Side-chain preferences of a nanobody against a nuclear transport factor 2 family protein

The starting design was a nanobody that sat along the N-terminal loop of a nuclear transport factor 2 family protein from Sphingobacteriaceae and reached onto nearby helices. Every structure and effect on binding described here was computed, not measured.

Target sequence: MKTLKYLPVPPWDMETAALRLKLLEDDFNSLDAKRISDNFTVEAEVRFGTHFLRGRGEIRKFIAADLATRNSYKLNLDLWGALKGRMALRFELEWSDADEKPYKSYGIQVFQFDDEGSITMNFVSFNDQELS

Starting nanobody, numbered sequentially: QVQLVESGGGLVQPGGSLRLSCAASGFTFSDKVMNWVRQPPGKGLEWVSAISGSRDTTYYADSVEGRFTIIRDNDKKMVYLQMTSLKTEDTAVYYCARVVVWRGDDGILVVDPEGQGTQVTVSS

Computed backbone of the complex, before any changes:
């Protein structure tokens, strides 16, 4: 039995994709690793830069560790395209390190969603800029 | 102009059955996920059910699973909600909807109903 967690669900158009993406953006900005990782299927595949993560458990551990290194976290997701179960977007992330040095990360990412609105694949590439 | 017209509501006793209809026009119906939502007296909107454009996938709120069946007919641009084993807590105005934002974990629902809805009253 399929358990629905989110609406809207695929197939995406630009309106429904943007609405689903807003839920995801809010989850990341909540800084709650469990809430973020719950967006992913149990078997989800993620490439975050050069880190390869398989399954919700690894994703949750990675997110928790990553968030612990970032202060003043503010993520902005900007939808560029959506078709069927896939989204492509750019993002900007404001954060500071343990010494309160400010950074801005610029990146792109793509997603594959299943029919219930959960992420099955997510590939992320980005570059960091120290602001000073 | 998008129109969604709900019908088929009425007064029924607990344990009874009803079939709601939703007639759609003014948009490309066959590729849209369609939803039923309801508003109980004095309460906010609750999400009830959804069906994919392909009709292969249906979804139900926990409170109605096993009792309600969502059906669509893309040729006639119709969505139906077959309700059985009705309970007094199913009393509500029922609406169909194209766009629903819903998060199951916290129950938050954002929808702007486009029709007038149809009243279902379950009472002894």
């Amino acid at each position: 039995m399929k358990t629905l967690k989110y609406l809207p669900v695929p197939p995406w158009d630009m309106e429904t994709a943007a609405l689903r993406l807003k839920l995801l953006e809010d989850d990341f900005n909540s800084l709650d690793a469990k809430r973020i990782s719950d967006n992913f299927t149990v078997e989800a595949e993620v490439r975050f830069g050069t880190h390869f993560l398989r399954g919700r458990g690894e994703i949750r551990k990675f997110i928790a560790a990553d968030l612990a290194t970032r202060n003043s976290y503010k993520l902005n997701l900007d939808l560029w395209g959506a078709l069927k179960g896939r989204m492509a977007l750019r993002f900007e992330l404001e954060w500071s390190d343990a010494d309160e040095k400010p950074y801005k990360s610029y990146g792109i990412q793509v997603f594959q969603f299943d029919d219930e609105g959960s992420i099955t694949m997510n590939f992320v590439s980005f570059n960091d800029q120290e602001l000073s | 102009q998008v129109q969604l017209v709900e019908s088929g509501g009425g007064l029924v006793q607990p344990g009874g059955s009803l079939r709601l209809s939703c007639a759609a026009s003014g948009f490309t119906f066959s590729d849209k996920v369609m939803n039923w939502v309801r508003q109980p007296p004095g309460k906010g909107l609750e999400w009830v059910s959804a069906i994919s454009g392909s009709r292969d996938t249906t979804y139900y709120a926990d409170s109605v699973e096993g009792r309600f069946t969502i059906i669509r007919d893309n040729d006639k641009k119709m969505v139906y909600l077959q309700m059985t084993s009705l309970k007094t807590e199913d009393t509500a105005v029922y609406y169909c909807a194209r766009v629903v934002v819903w998060r199951g974990d916290d129950g938050i629902l954002v929808v702007d109903p486009e029709g007038q809805g149809t009243q279902v009253t379950v009472s002894s």

The binder's CDR3 loop made much of the contact. Its Val100 lay against target Leu7, and Val101 against the helical Leu19 and Leu23. Binder Trp102 covered target Leu4 through Leu7, while the backbones of Trp102 and Gly104 hydrogen-bonded to those of target Leu7 and Lys5. Binder Arg103 and Asp106 formed salt bridges with target Asp27 and Arg35, respectively. Outside CDR3, binder Trp47 and Tyr59 met target Leu4, and binder Glu65 touched target Met1. Each mutant was compared with its parent sequence, the best design up to that point.

Valine in place of binder Asn35 was predicted to diminish binding sharply. The asparagine had only grazed target Leu7, yet the mutant could not be placed reliably on the target. So light a contact does not explain the loss, though Asn35 may have supported the nanobody's own loops.

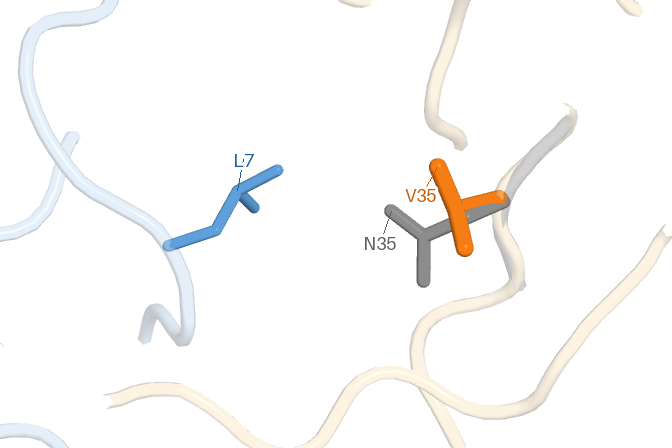
Valine (orange) in place of Asn35 (gray), overlaid on the parent's pose, with target Leu7 in blue. Only one of the repeated predictions is pictured each time, with dashes for its possible hydrogen bonds; the discussion ignores those that don't recur across predictions.

With isoleucine in place of binder Val101, the predicted effect was negative. Valine had rested against target Leu19 and Leu23, and the mutant had no dependable pose. Isoleucine is also hydrophobic and branched but is one carbon larger, which suggests limited room against this helix.

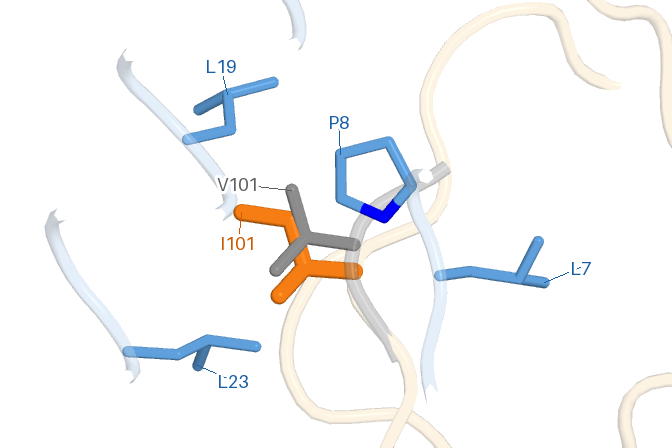
Isoleucine in place of Val101, with target Leu7, Pro8, Leu19 and Leu23.

Glutamate in place of binder Gly53 was predicted to boost binding, and this mutant became the parent sequence. Glycine had made no steady contact, whereas glutamate lay against target Pro11. Elsewhere, binder Glu65 left target Met1. The new packing may have helped, or replacing a flexible glycine may have steadied CDR2.

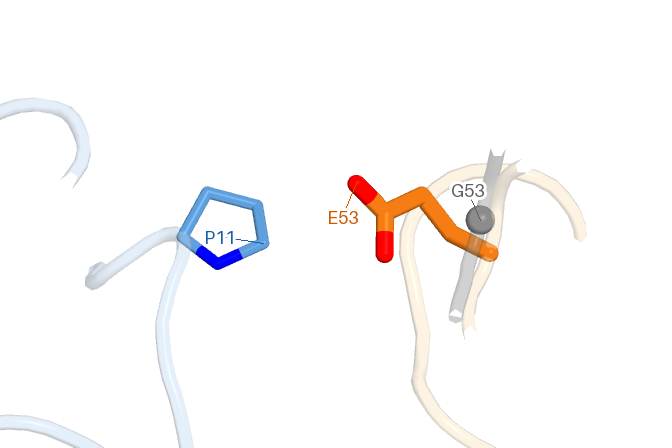
Glutamate in place of Gly53, with target Pro11.

Threonine in place of binder Lys32 had a negative predicted effect. In the parent sequence, the lysine formed a salt bridge with target Asp13. Short, neutral threonine cannot make that pairing, a plausible cause of the decline, although the mutant's placement was too uncertain to confirm it.

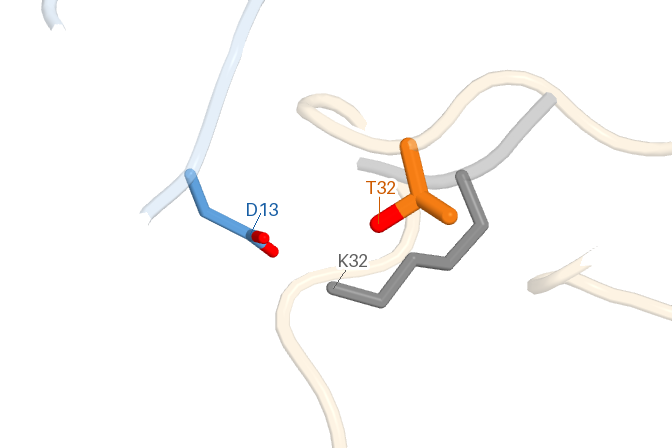
Threonine in place of Lys32, with target Asp13.

Isoleucine in place of binder Val101, now on the parent sequence carrying Glu53, was predicted to diminish binding greatly. Again, valine's fit against target Leu19 and Leu23 gave way to an uncertain pose. A loss in both backgrounds strengthened the inference that this site was tight.

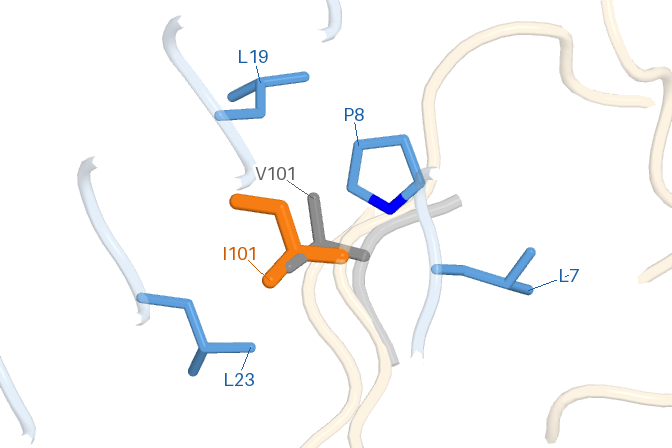
Isoleucine in place of Val101, near target Leu7, Pro8, Leu19 and Leu23.

For alanine in place of binder Val100, the predicted effect was negative. Valine had pressed against target Leu7, while alanine only brushed Leu7 and Pro8. Binder Trp102 also lost its packing with target Lys5 and Tyr6, and binder Arg103 with Tyr6. The smaller side chain probably loosened CDR3 against the target loop, despite a new hydrogen bond from Arg103 to the backbone of target Leu23 and the return of binder Glu65 to target Met1.

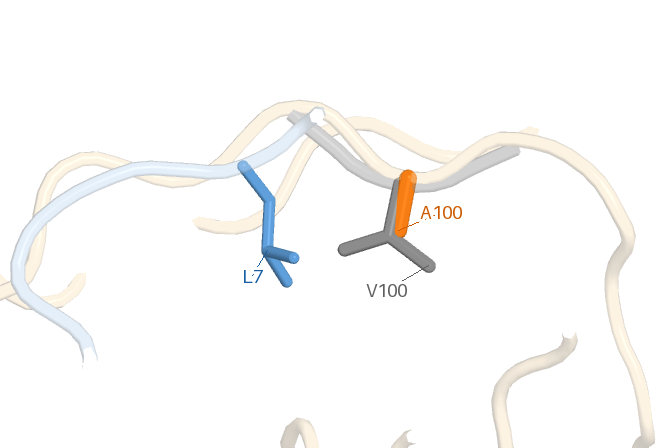
Alanine in place of Val100, with target Leu7.

Leucine in place of binder Tyr59 was predicted to diminish binding severely. Tyrosine had lain against target Leu4 and Glu116 and hydrogen-bonded to the backbone of target Asp115. Leucine offers hydrophobic bulk without a flat ring or a hydroxyl, which may be why no convincing complex emerged.

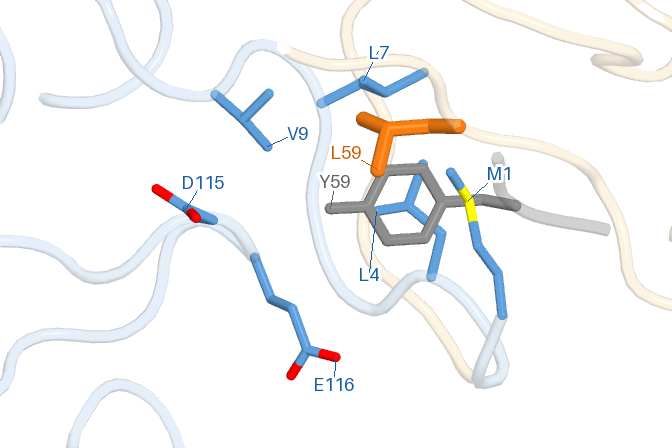
Leucine in place of Tyr59, with target residues including Leu4, Asp115 and Glu116.

Valine in place of binder Trp102 had a strongly negative predicted effect. The tryptophan had spanned target Leu4, Lys5, Tyr6 and Leu7, and the mutant lacked a reliable pose. Valine could in principle keep the backbone hydrogen bond to Leu7, so the missing surface of the indole ring was the likelier cause.

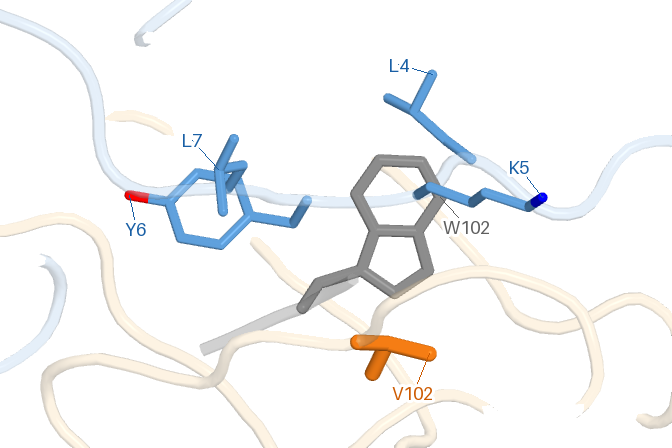
Valine in place of Trp102, with target Leu4 through Leu7.

With tryptophan in place of binder Glu53, the predicted effect was neutral, and the parent sequence kept glutamate. Tryptophan gave up target Pro11 and found no steady partner. Binder Glu65 regained target Met1, binder Arg103 left target Tyr6, and binder Asp105 moved away from the like charge of target Asp38. These shifts may have balanced out, but they also suggested that neither glutamate's charge nor its Pro11 contact was essential.

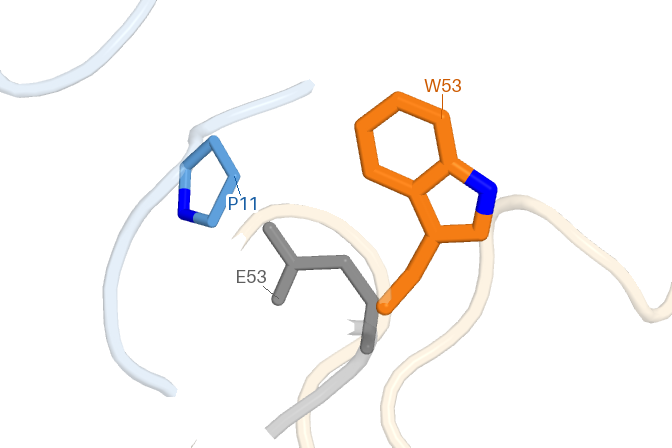
Tryptophan in place of Glu53, with target Pro11.

Tyrosine in place of binder Val101 was predicted to diminish binding steeply. Where valine had fitted against target Leu19 and Leu23, the mutant gave no trustworthy arrangement. Crowding by the large ring would agree with the isoleucine results.

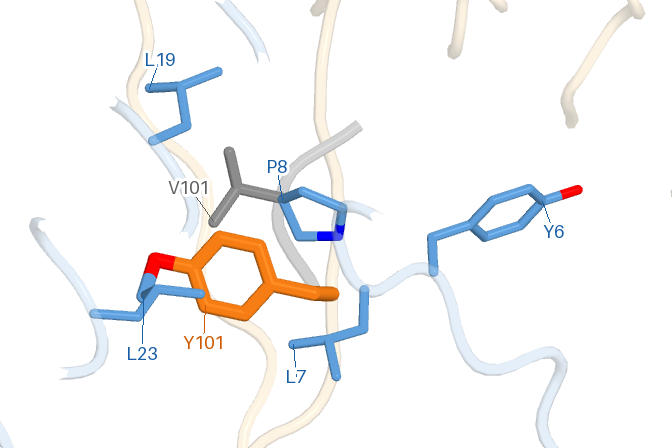
Tyrosine in place of Val101, with target Tyr6, Leu7, Pro8, Leu19 and Leu23.

The predicted effect of leucine in place of binder Arg103 was strongly negative. Arginine had touched target Tyr6 and formed a salt bridge with target Asp27, while lying near the positive charge of target Arg35. Leucine removed both attraction and repulsion, and the pose became uncertain. The salt bridge and arginine's long reach seemed to be worth more than the repulsion cost.

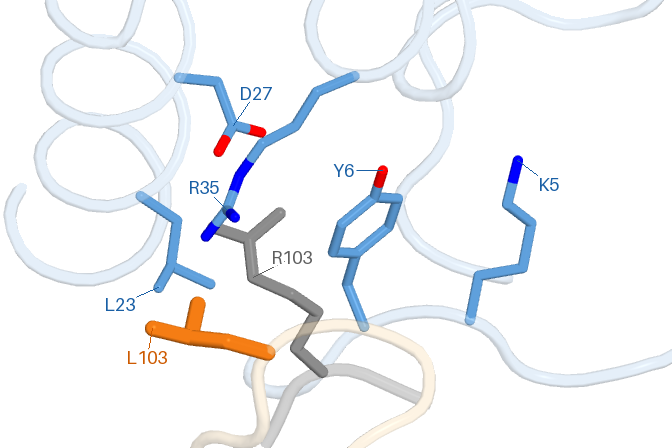
Leucine in place of Arg103, overlaid on the parent's pose, with target residues including Tyr6, Asp27 and Arg35.

Arginine in place of binder Tyr59 was predicted to diminish binding greatly. A positive charge might seem suited to target Asp115 and Glu116, but the mutant could not be positioned with confidence. Tyrosine had bonded to the backbone of Asp115 and packed against target Leu4 and Glu116. Together with the leucine mutant, this pointed to a need for tyrosine's shape and hydroxyl.

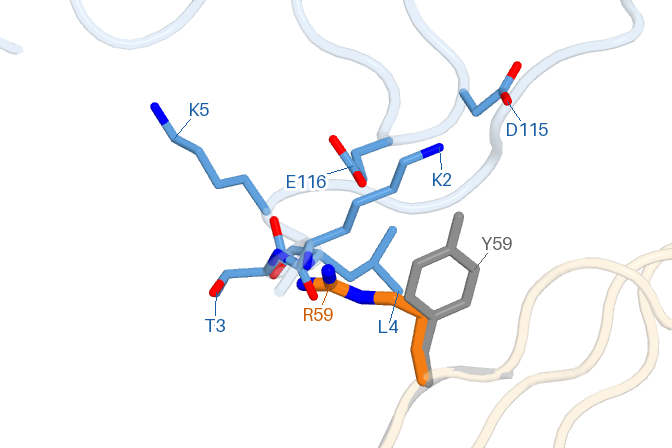
Arginine in place of Tyr59, overlaid on the parent's pose, with target residues including Leu4, Asp115 and Glu116.

Serine in place of binder Thr57 had a positive predicted effect and joined Glu53 in the parent sequence. Neither threonine nor serine touched the target steadily. Elsewhere, binder Glu65 regained target Met1 and binder Asp105 drew away from target Asp38, while binder Trp102 and Arg103 lost target Tyr6. Removing a methyl group may have let the loops settle with less charge repulsion, but the contacts gave no firm explanation.

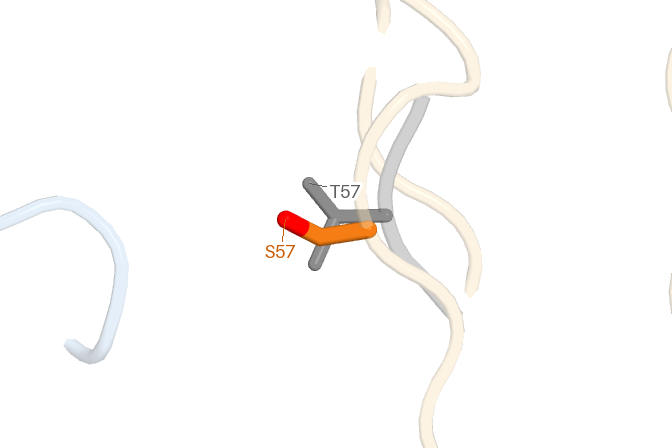
Serine in place of Thr57, with no target residue near enough to draw.

Glycine in place of binder Arg55 was predicted to diminish binding. Neither residue had a steady target partner. Binder Trp102 even recovered target Tyr6, and binder Arg103 gained a hydrogen bond to the backbone of target Leu23, so the contacts did not account for the loss. Glycine may have made CDR2 too flexible.

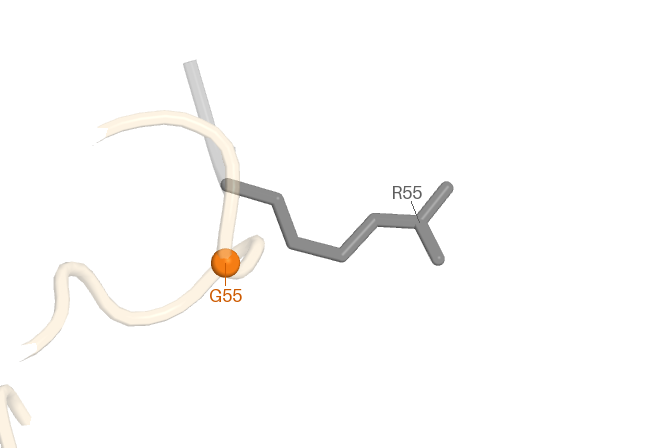
Glycine in place of Arg55, with no target residue near enough to draw.

Threonine in place of binder Ile108 was predicted to boost binding, and the mutation was kept. This position made no steady target contact before or after, but binder Arg103 now rested against target Leu23. The smaller, more polar side chain may have acted indirectly, by adjusting how CDR3 lay.

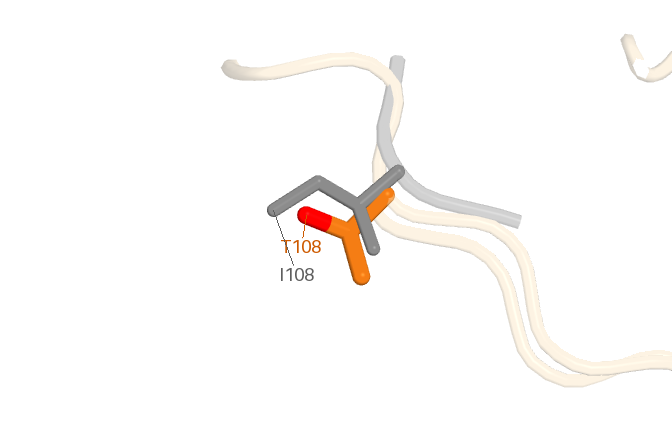
Threonine in place of Ile108, with no target residue near enough to draw.

The best design overall carried Glu53, Ser57 and Thr108. Together, these mutations were predicted to boost binding greatly over the start, and the interface was modelled with confidence.

Final nanobody: QVQLVESGGGLVQPGGSLRLSCAASGFTFSDKVMNWVRQPPGKGLEWVSAISESRDSTYYADSVEGRFTIIRDNDKKMVYLQMTSLKTEDTAVYYCARVVVWRGDDGTLVVDPEGQGTQVTVSS

In this complex, binder Val33 met target Val9, and binder Glu53 met target Pro11. Binder Tyr59 lay against target Lys2, Leu4 and Glu116, without its earlier bond to Asp115, and the backbone of binder Tyr60 hydrogen-bonded to target Lys2 and Thr3.

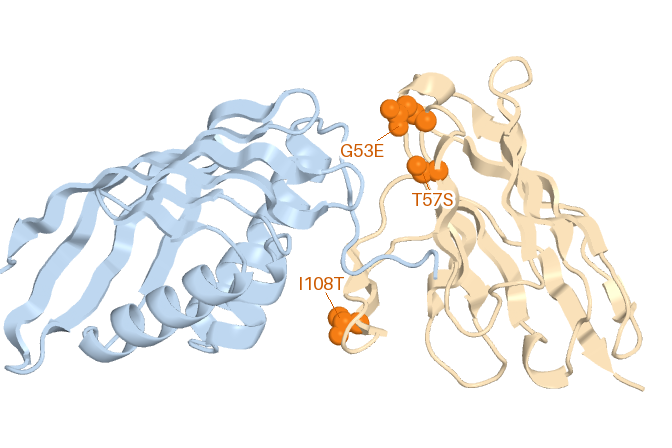
The final complex, with the target pale blue, the binder pale orange and the side chains that differ from the start as orange spheres.

The predictions favored a binder that held the target's N-terminal loop through hydrophobic packing and backbone hydrogen bonds. On the binder, that meant a broad aromatic side chain at 102, tyrosine at 59, and valine's bulk at 100 to cover target Leu7. Facing the target's helices, they favored compact valine at 101 against Leu19 and Leu23, and arginine at 103 to pair with Asp27. Binder Lys32 and Asn35 were also best retained. The changes to avoid were enlarging Val101, shrinking Val100 or Trp102, trading Tyr59 for leucine or arginine, removing the charge of Arg103, and placing glycine at 53 or 55. The predicted gains came at the edge of the interface or beyond it, with the central side chains left intact.